# Antibody Fv edits against a bacterial HMA domain-containing protein

## Starting design

The starting design is an antibody Fv modelled against a glutamate-rich patch of helix and loop on a bacterial HMA domain-containing protein. All structures and outcomes here come from computation, not from measurement.

Target sequence: MAKDTFSIPNISCGHCVNTIKNELSELEGIKSVEGSPEAKTVDVEWEAPANFDKIKDTLKEINFPAA

Starting design: VH: QVQLVQSGAEVKKPGASVKVSCKGSGYNFKFFIIHWVRQAPGQRLEWIGEIHPRKGEKYYNQKFKGRVTLTVDISASTAYMELSSLRSEDTAVYYCARGPSGYLLRSAMDVWGQGTLVTVSS VL: DVVMTQSPLSLPVTPGEPASISCRSSQSLLDSNGRSRLNWYLQKPGQSPQLLIYGASNRASGVPDRFSGSGSGTDFTLKISRVEAEDVGVYYCMQSVQTPYTFGQGTKVEIK

The two are predicted to dock like this:
């Protein structure tokens, strides 16, 4: 079980967090996604076949790149 | 090794139905979209529809007007396409293909079955 | 339905030279995130199609770097920087921005 916090400067509201949660949850291996619009972060827990790079690539593709 | 293996060639008369199977192996079958695409002789590829095994969602090309039914048997890692009321213009090679995990990738088709020739003749 | 138009439809090439294939859509392929949902496939003689490019410009796993995709919105290009004999076949663009997904006519690439 891996866990990390992603800083996402383009988060502006709760809708952004919901968009990120929905899209990351479509990746195989994602276990949880929790976000804070105020902190502009999401906390992600995952296991294989999900990995750090797939999460970052997904965030980039939906225009919420991690810092 | 990710593979999609399809059932063998079929010869049908007009008005009959055909059911093509597509068995996936080497990956977690229920997590990935299965697309169906056909290619009539000398023609371009034509998308028939897609099915999301885990979610149960299905999307169809309206050209087929309810003649196509997509199903899955998750325990057998197998997708099925049934086409009814066959016509001679339905003669084609029918492919299944996997939509991989990923925002851009899931509407693409990364692994294809070997194809199933369906011949409709009177 | 979104109409996909490829040019040329036949492309005789000399090995070692560059090749370029154009694909145009009847409407924008931009999704809600501004990504162009344009994919490229190669169908070698007697084989199933294989994915080359997704999202207009991303190479699929295992695809040589001599293949590149570009374009956005309605106008797209596939380039092969240096054609090899194994690159012969029919190239298709496909839009996946809305159902039904639709393919171009195909561009037959062959050695002259």
């Amino acid at each position: 079980m891996a866990k990390d916090t992603f800083s996402i400067p383009n988060i502006s509201c709760g809708h952004c967090v919901n968009t990120i949660k929905n899209e990351l949850s479509e990746l195989e291996g994602i276990k949880s996604v929790e976000g804070s619009p105020e902190a502009k972060t999401v906390d992600v827990e995952w296991e294989a076949p999900a990995n750090f790079d797939k999460i970052k690539d997904t965030l980039k593709e939906i225009n919420f790149p991690a810092a | 090794q990710v593979q999609l293996v399809q059932s063998g060639a079929e010869v049908k008369k007009p008005g009959a139905s055909v059911k093509v199977s597509c068995k996936g192996s080497g990956y977690n079958f229920k997590f990935f979209i299965i697309h169906w695409v056909r290619q009539a002789p000398g023609q371009r590829l034509e998308w028939i529809g897609e099915i999301h095994p885990r979610k149960g969602e299905k999307y169809y090309n309206q050209k087929f007007k309810g003649r196509v039914t997509l199903t899955v048997d998750i325990s057998a890692s197998t997708a099925y396409m049934e086409l009814s009321s066959l016509r001679s213009e339905d003669t084609a090679v029918y492919y299944c293909a996997r939509g991989p995990s990923g925002y851009l990738l899931r509407s693409a088709m990364d692994v294809w079955g070997q194809g199933t020739l369906v011949t409709v003749s009177s | 339905d979104v109409v996909m138009t490829q040019s040329p439809l036949s492309l005789p090439v000399t090995p070692g030279e560059p090749a370029s294939i154009s694909c145009r859509s009847s409407q924008s392929l931009l999704d809600s995130n501004g990504r162009s949902r344009l994919n490229w496939y190669l169908q070698k003689p007697g084989q199933s199609p294989q994915l080359l490019i997704y999202g207009a410009s991303n190479r699929a796993s295992g695809v040589p770097d001599r293949f590149s995709g570009s374009g956005s919105g309605t106008d797209f290009t596939l380039k092969i920087s240096r054609v090899e004999a194994e690159d012969v076949g029919v190239y298709y663009c496909m839009q996946s921005v809305q159902t039904p997904y639709t393919f171009g006519q195909g561009t037959k690439v062959e050695i002259k």

Binder residues carry H: for the heavy chain or L: for the light chain, and unprefixed residues belong to the target. Numbering is sequential along each chain and follows no antibody scheme.

In CDR-H1, H:Phe31 lies against Glu26, Leu27 and Glu28, with H:Phe32 also touching Glu28. H:Lys55 in CDR-H2 forms a salt bridge with Glu26. CDR-H3 sets H:Tyr103 against Glu23, Glu61 and Ile62, rests H:Leu104 on Glu61 and pairs H:Arg106 with Glu23. In CDR-L1, L:Asn33 and L:Arg35 cover the stretch from Lys60 to Asn63.

Each candidate is made from, and compared with, the best design so far, called the parent.

## L:Gly34Ile

L:Gly34 in CDR-L1 has no steady contact with the target. It seems that L:Gly34Ile, placed in the parent, is unfavorable to predicted binding. The candidate has no reliable pose. A branched side chain may distort the loop between the contacting residues L:Asn33 and L:Arg35.

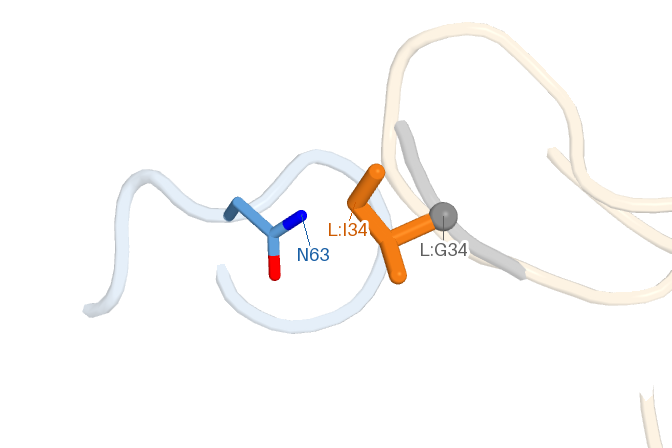
L:Gly34Ile is shown near Asn63, with the old side chain gray, the new one orange and target residues blue. Only one of the repeated predictions is pictured each time, with dashes for its possible hydrogen bonds; only those that persist from model to model count as bonds in the text.

## H:Phe32His

H:Phe32 in CDR-H1 rests against Glu28 in a target loop. In silico, the H:Phe32His variant's affinity improves greatly over the parent. Histidine hydrogen-bonds to Glu28, while H:Phe31 loses touch with Leu27. A polar ring that can donate a hydrogen bond probably suits the glutamate better than a plain hydrocarbon ring. The edit is carried forward.

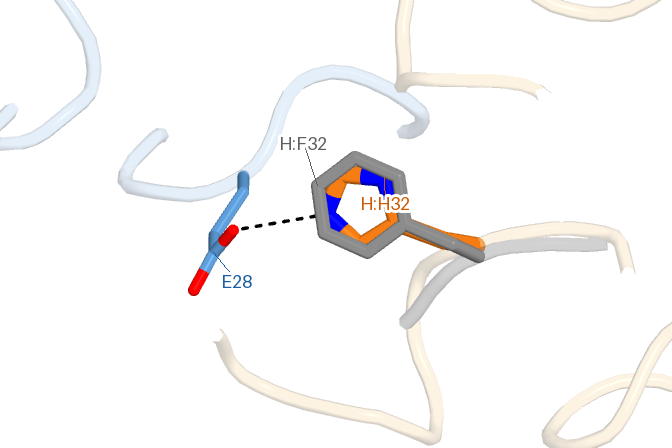
H:Phe32His is shown beside Glu28.

## H:Arg106Val

H:Arg106 in CDR-H3 forms a salt bridge with the helical Glu23. Predicted binding under H:Arg106Val is severely impaired, and the modelled complex is uncertain. Short, uncharged valine cannot make the ion pair, which is the likely cost.

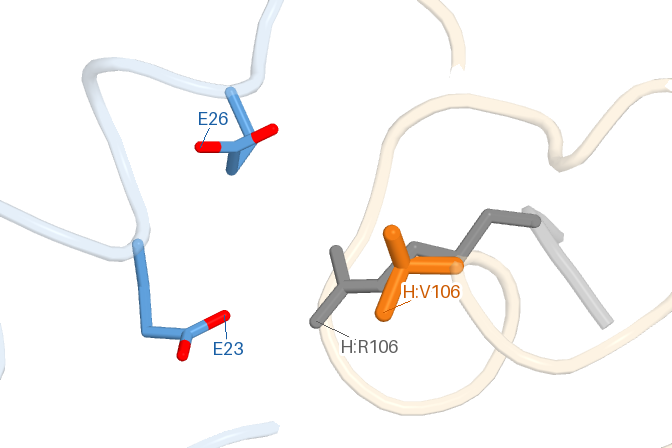
H:Arg106Val is shown with Glu23 and Glu26.

## H:Gly102Ser

H:Gly102 in CDR-H3 only grazes Glu23 and Leu27. It seems that H:Gly102Ser is highly unfavorable to predicted binding. No dependable pose emerges. The loop may need a backbone shape that glycine allows, or lack room for even a small side chain.

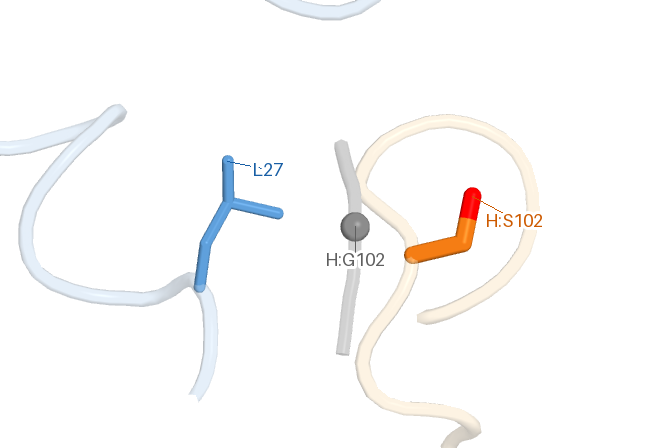
H:Gly102Ser is shown next to Leu27.

## H:Tyr103Glu

H:Tyr103 in CDR-H3 lies across Glu23, Glu61 and Ile62. In silico, the H:Tyr103Glu variant's affinity declines sharply relative to the parent. Its placement is unreliable, plausibly because the edit removes a broad packing surface and puts a negative charge between target glutamates.

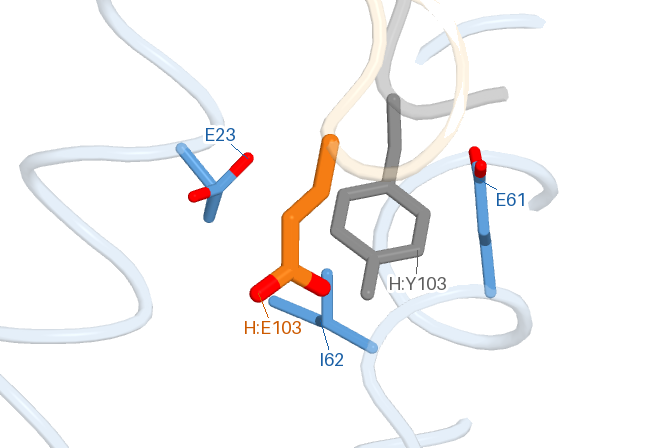
H:Tyr103Glu is shown among Glu23, Glu61 and Ile62.

## H:Ser101Ile

H:Ser101 in CDR-H3 touches Leu27 and hydrogen-bonds to the Glu28 backbone. Modelled binding under H:Ser101Ile is impaired. Isoleucine keeps the Leu27 contact but loses the hydrogen bond, and the bond from H:His32 to Glu28 goes too. New hydrogen bonds from H:Asn28 to Glu28 and from the H:Tyr103 backbone to Glu61 apparently do not compensate, which suggests that serine's small size and hydroxyl matter.

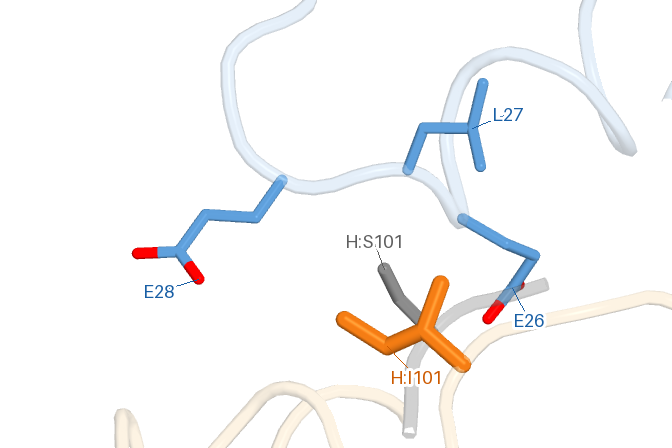
H:Ser101Ile is shown with Glu26, Leu27 and Glu28.

## H:Tyr103Gly

This edit removes the H:Tyr103 ring that covers Glu23, Glu61 and Ile62. It seems that H:Tyr103Gly is strongly unfavorable to computed binding. The candidate cannot be placed with confidence. Since glycine adds no charge, lost packing, perhaps with a looser loop, appears sufficient to do the damage.

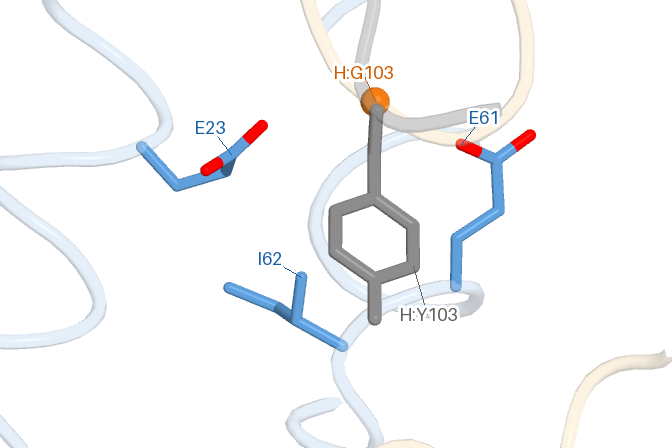
H:Tyr103Gly is laid onto the parent's pose with Glu23, Glu61 and Ile62.

## H:Arg54Ser + H:Tyr103Trp

In the parent, H:Arg54 of CDR-H2 forms a salt bridge with Glu26, and H:Tyr103 contacts Glu23, Glu61 and Ile62. In silico, affinity with H:Arg54Ser + H:Tyr103Trp falls far below the parent's. The pose is uncertain. Serine gives up an ion pair and tryptophan may be too large, but neither edit is tested alone, so the cause stays open.

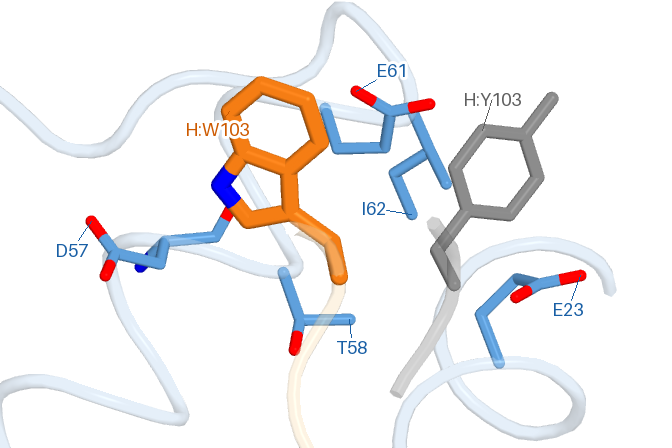
H:Tyr103Trp is shown with Glu23, Asp57, Thr58, Glu61 and Ile62.

## H:His32Arg

H:His32 in CDR-H1 hydrogen-bonds to Glu28. Predicted binding under H:His32Arg is greatly impaired, with no trustworthy pose. Positive charge alone does not seem to satisfy this position. Histidine probably offers both the compact shape that arginine lacks and the polarity that phenylalanine lacks.

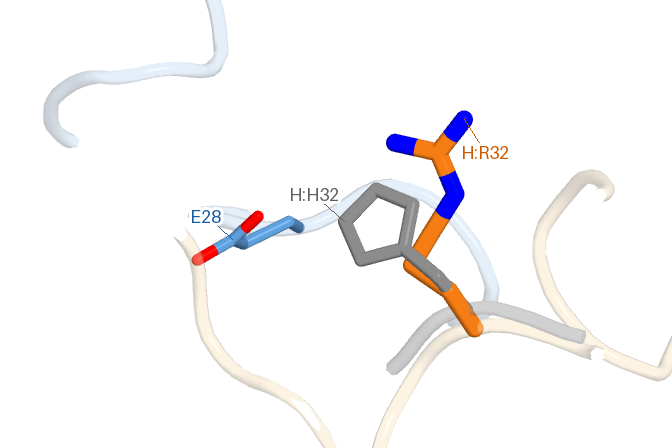
H:His32Arg is overlaid on the parent's pose beside Glu28.

## H:Ser101Arg

H:Ser101 sits against Leu27 and bonds to the Glu28 backbone. It seems that H:Ser101Arg, placed in the parent, is very unfavorable to predicted binding. No clear arrangement emerges. As with isoleucine, a larger residue probably cannot reproduce serine's close approach to the target backbone, even with acidic residues nearby.

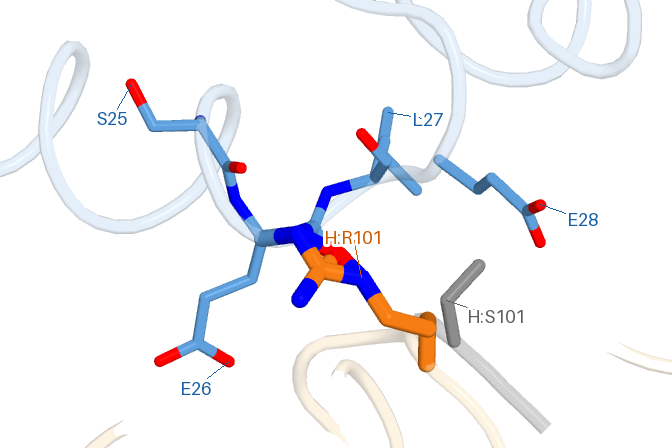
H:Ser101Arg is shown with Ser25, Glu26, Leu27 and Glu28.

## H:Lys55Tyr

H:Lys55 in CDR-H2 pairs with Glu26 on a target helix. In silico, the H:Lys55Tyr variant's affinity drops steeply from the parent's. The complex is not reliably modelled. The likely reason is that a neutral, rigid ring cannot replace lysine's salt bridge.

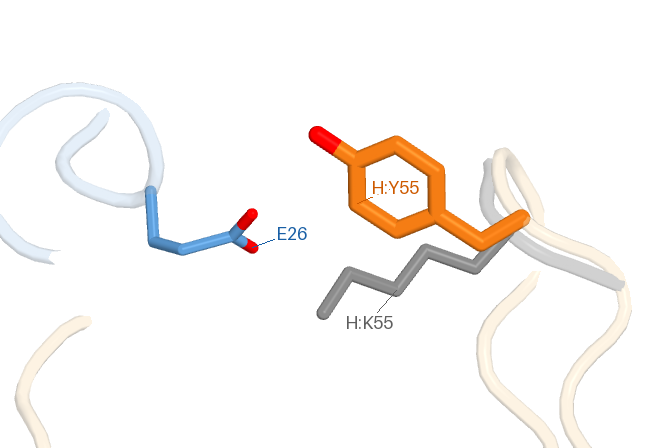
H:Lys55Tyr is laid onto the parent's pose next to Glu26.

## H:Gly102Asn

H:Gly102 makes only glancing contact with Glu23 and Leu27. Computed binding under H:Gly102Asn is severely impaired, and the pose is doubtful. Asparagine fares like serine, strengthening the inference that this part of CDR-H3 needs glycine's size or backbone freedom.

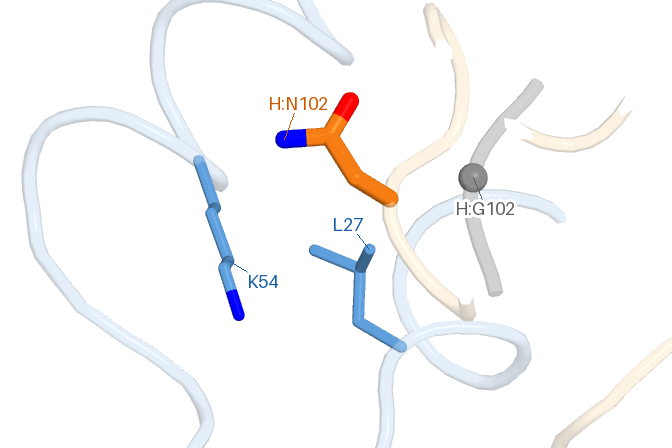
H:Gly102Asn is shown with the target's Leu27 and Lys54.

## L:Arg35Tyr

L:Arg35 in CDR-L1 hydrogen-bonds to Asn63 and to the backbone of Lys60 and Glu61, and also leans on Glu61. It seems that L:Arg35Tyr is highly unfavorable to modelled binding. Tyrosine retains only the packing against Glu61. Elsewhere, H:His52 gains a hydrogen bond to Glu26 and H:Lys55 settles against that residue, but H:Ser101 loses its bond to the Glu28 backbone. Tyrosine's hydroxyl probably cannot stand in for arginine's spread of donors near the end of the helix.

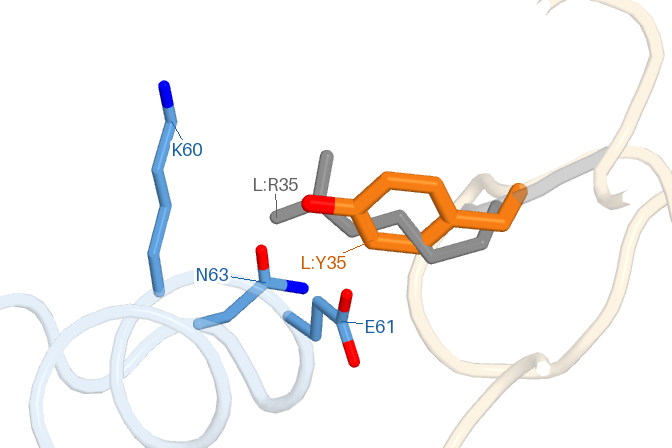
L:Arg35Tyr is shown with Lys60, Glu61 and Asn63.

## H:Asn28Asp + L:Asn33Asp

H:Asn28 in CDR-H1 touches the target's Glu28, while L:Asn33 in CDR-L1 rests on Ile62 and makes a backbone hydrogen bond to Asn63. In silico, affinity with H:Asn28Asp + L:Asn33Asp declines greatly relative to the parent. There is no dependable pose. Added negative charge may be repelled by this acidic surface, though this candidate does not separate the edits.

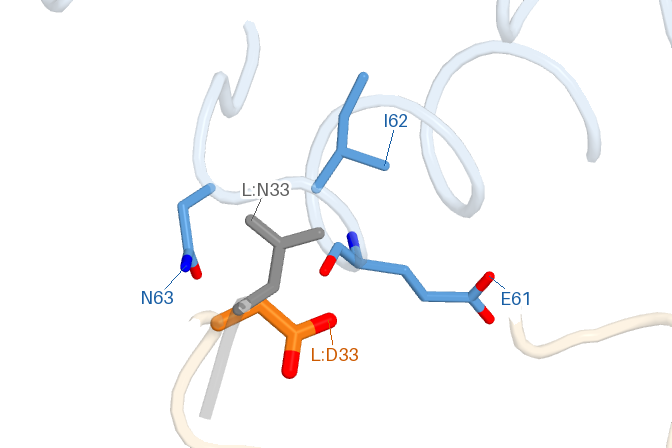
L:Asn33Asp is overlaid on the parent's pose with Glu61, Ile62 and Asn63.

## H:Asn28Asp + H:Phe31Met

In the parent, H:Asn28 and H:Phe31 of CDR-H1 both lie against the target's Glu28. Predicted binding under H:Asn28Asp + H:Phe31Met is improved. H:Asp28 keeps that contact and adds a backbone hydrogen bond to Glu28, despite bringing like charges close. H:Met31 rests on Glu26, and H:His52 gains a hydrogen bond to Glu26.

Flexible methionine may let the loop seat better, but neither edit can take the credit alone. Because H:Asp28 is tolerated here, L:Asn33Asp becomes the likelier problem in the previous candidate. Both H:Asn28Asp and H:Phe31Met are carried forward.

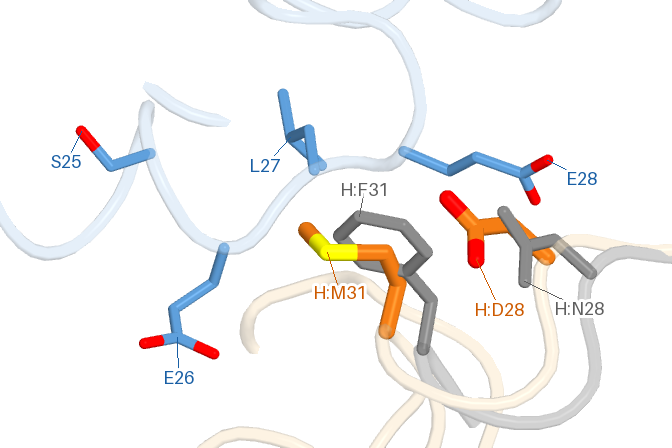
H:Asn28Asp + H:Phe31Met is shown with Ser25, Glu26, Leu27 and Glu28.

## H:Pro100Gly

H:Pro100 in CDR-H3 makes no consistent contact with the target. It seems that H:Pro100Gly, placed in the parent, is favorable to predicted binding. Glycine makes no steady contact either, and H:Ser101 stops touching Leu27. The contacts do not explain the gain, although releasing proline's backbone constraint may help the loop fit. The edit is carried forward.

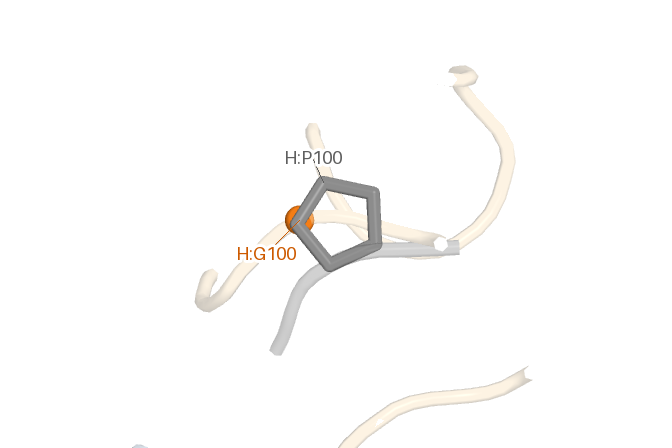
H:Pro100Gly is shown with no target residue close enough to draw.

## H:Leu104Tyr

H:Leu104 in CDR-H3 lies against Glu61 and makes a backbone hydrogen bond to it. In silico, the H:Leu104Tyr variant's affinity falls far below the parent's. Tyrosine still touches Glu61, but the hydrogen bond is gone. The larger ring may push the backbone out of position.

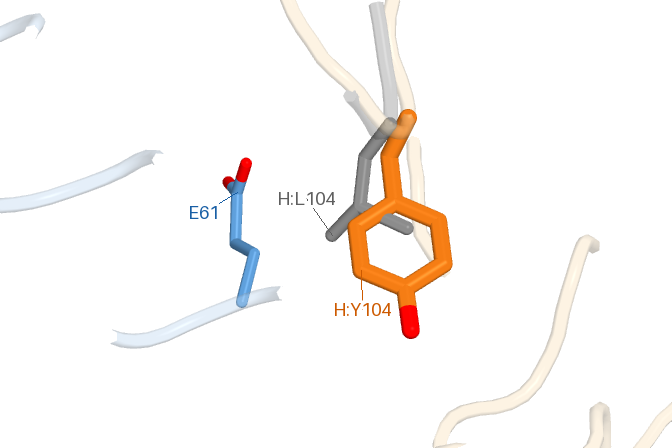
H:Leu104Tyr is shown beside Glu61.

## H:Ser101Ile beside H:Gly100

In the current parent, H:Ser101 hydrogen-bonds to the Glu28 backbone and makes a backbone hydrogen bond to the target's Lys54. Predicted binding under H:Ser101Ile is severely impaired, and this time no reliable pose emerges. Added bulk and the missing hydroxyl are again the likely causes. The larger penalty suggests that this parent depends more on serine than the earlier one does.

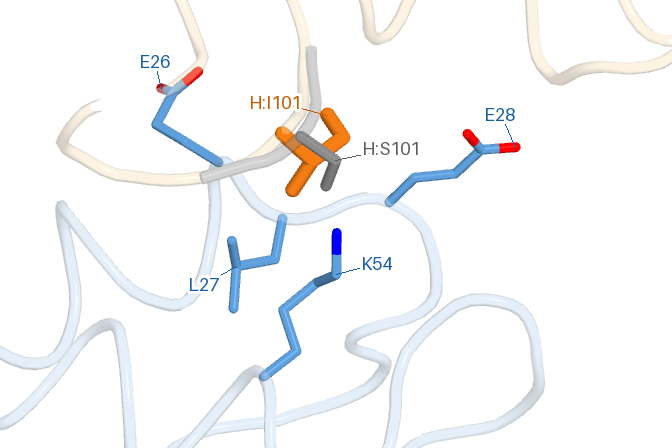
H:Ser101Ile is laid onto the parent's pose with the target's Glu26, Leu27, Glu28 and Lys54.

## Final design

The best design overall carries H:Asn28Asp + H:Phe31Met + H:Phe32His + H:Pro100Gly. Its predicted binding is far better than that of the starting design, and its interface is modelled with confidence.

Final design: VH: QVQLVQSGAEVKKPGASVKVSCKGSGYDFKMHIIHWVRQAPGQRLEWIGEIHPRKGEKYYNQKFKGRVTLTVDISASTAYMELSSLRSEDTAVYYCARGGSGYLLRSAMDVWGQGTLVTVSS VL: DVVMTQSPLSLPVTPGEPASISCRSSQSLLDSNGRSRLNWYLQKPGQSPQLLIYGASNRASGVPDRFSGSGSGTDFTLKISRVEAEDVGVYYCMQSVQTPYTFGQGTKVEIK

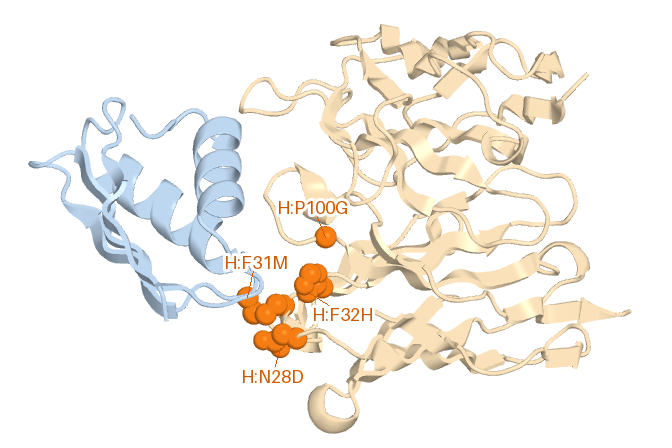
The whole complex is shown with the target pale blue, the binder pale orange and side chains that differ from the start as orange spheres.

## What this target wants from a binder

The predictions favor well-placed positive charges and hydrogen-bond donors. H:Arg106 pairs with Glu23, while H:Lys55 and H:Arg54 pair with Glu26, supported by H:His52. L:Arg35 bonds to Asn63 and the backbone of Lys60 and Glu61. Opposite Glu28, compact, polar H:His32 is preferred to phenylalanine or arginine, and H:Asp28 with H:Met31 is favored as a pair.

In CDR-H3, the predictions favor the small residues H:Gly100, H:Ser101 and H:Gly102. These are followed by the H:Tyr103 ring across Glu23, Glu61 and Ile62, and by H:Leu104, whose aliphatic side chain is compatible with the backbone bond to Glu61.

They disfavor removing the salt bridges, replacing L:Arg35 with tyrosine, stripping the ring from H:Tyr103, and adding bulk at H:Ser101, H:Gly102, H:Leu104 or L:Gly34. An acid in place of L:Asn33 is also suspect. Charge alone is a poor guide on this acidic surface, since arginine is predicted to bind much worse in place of either H:His32 or H:Ser101.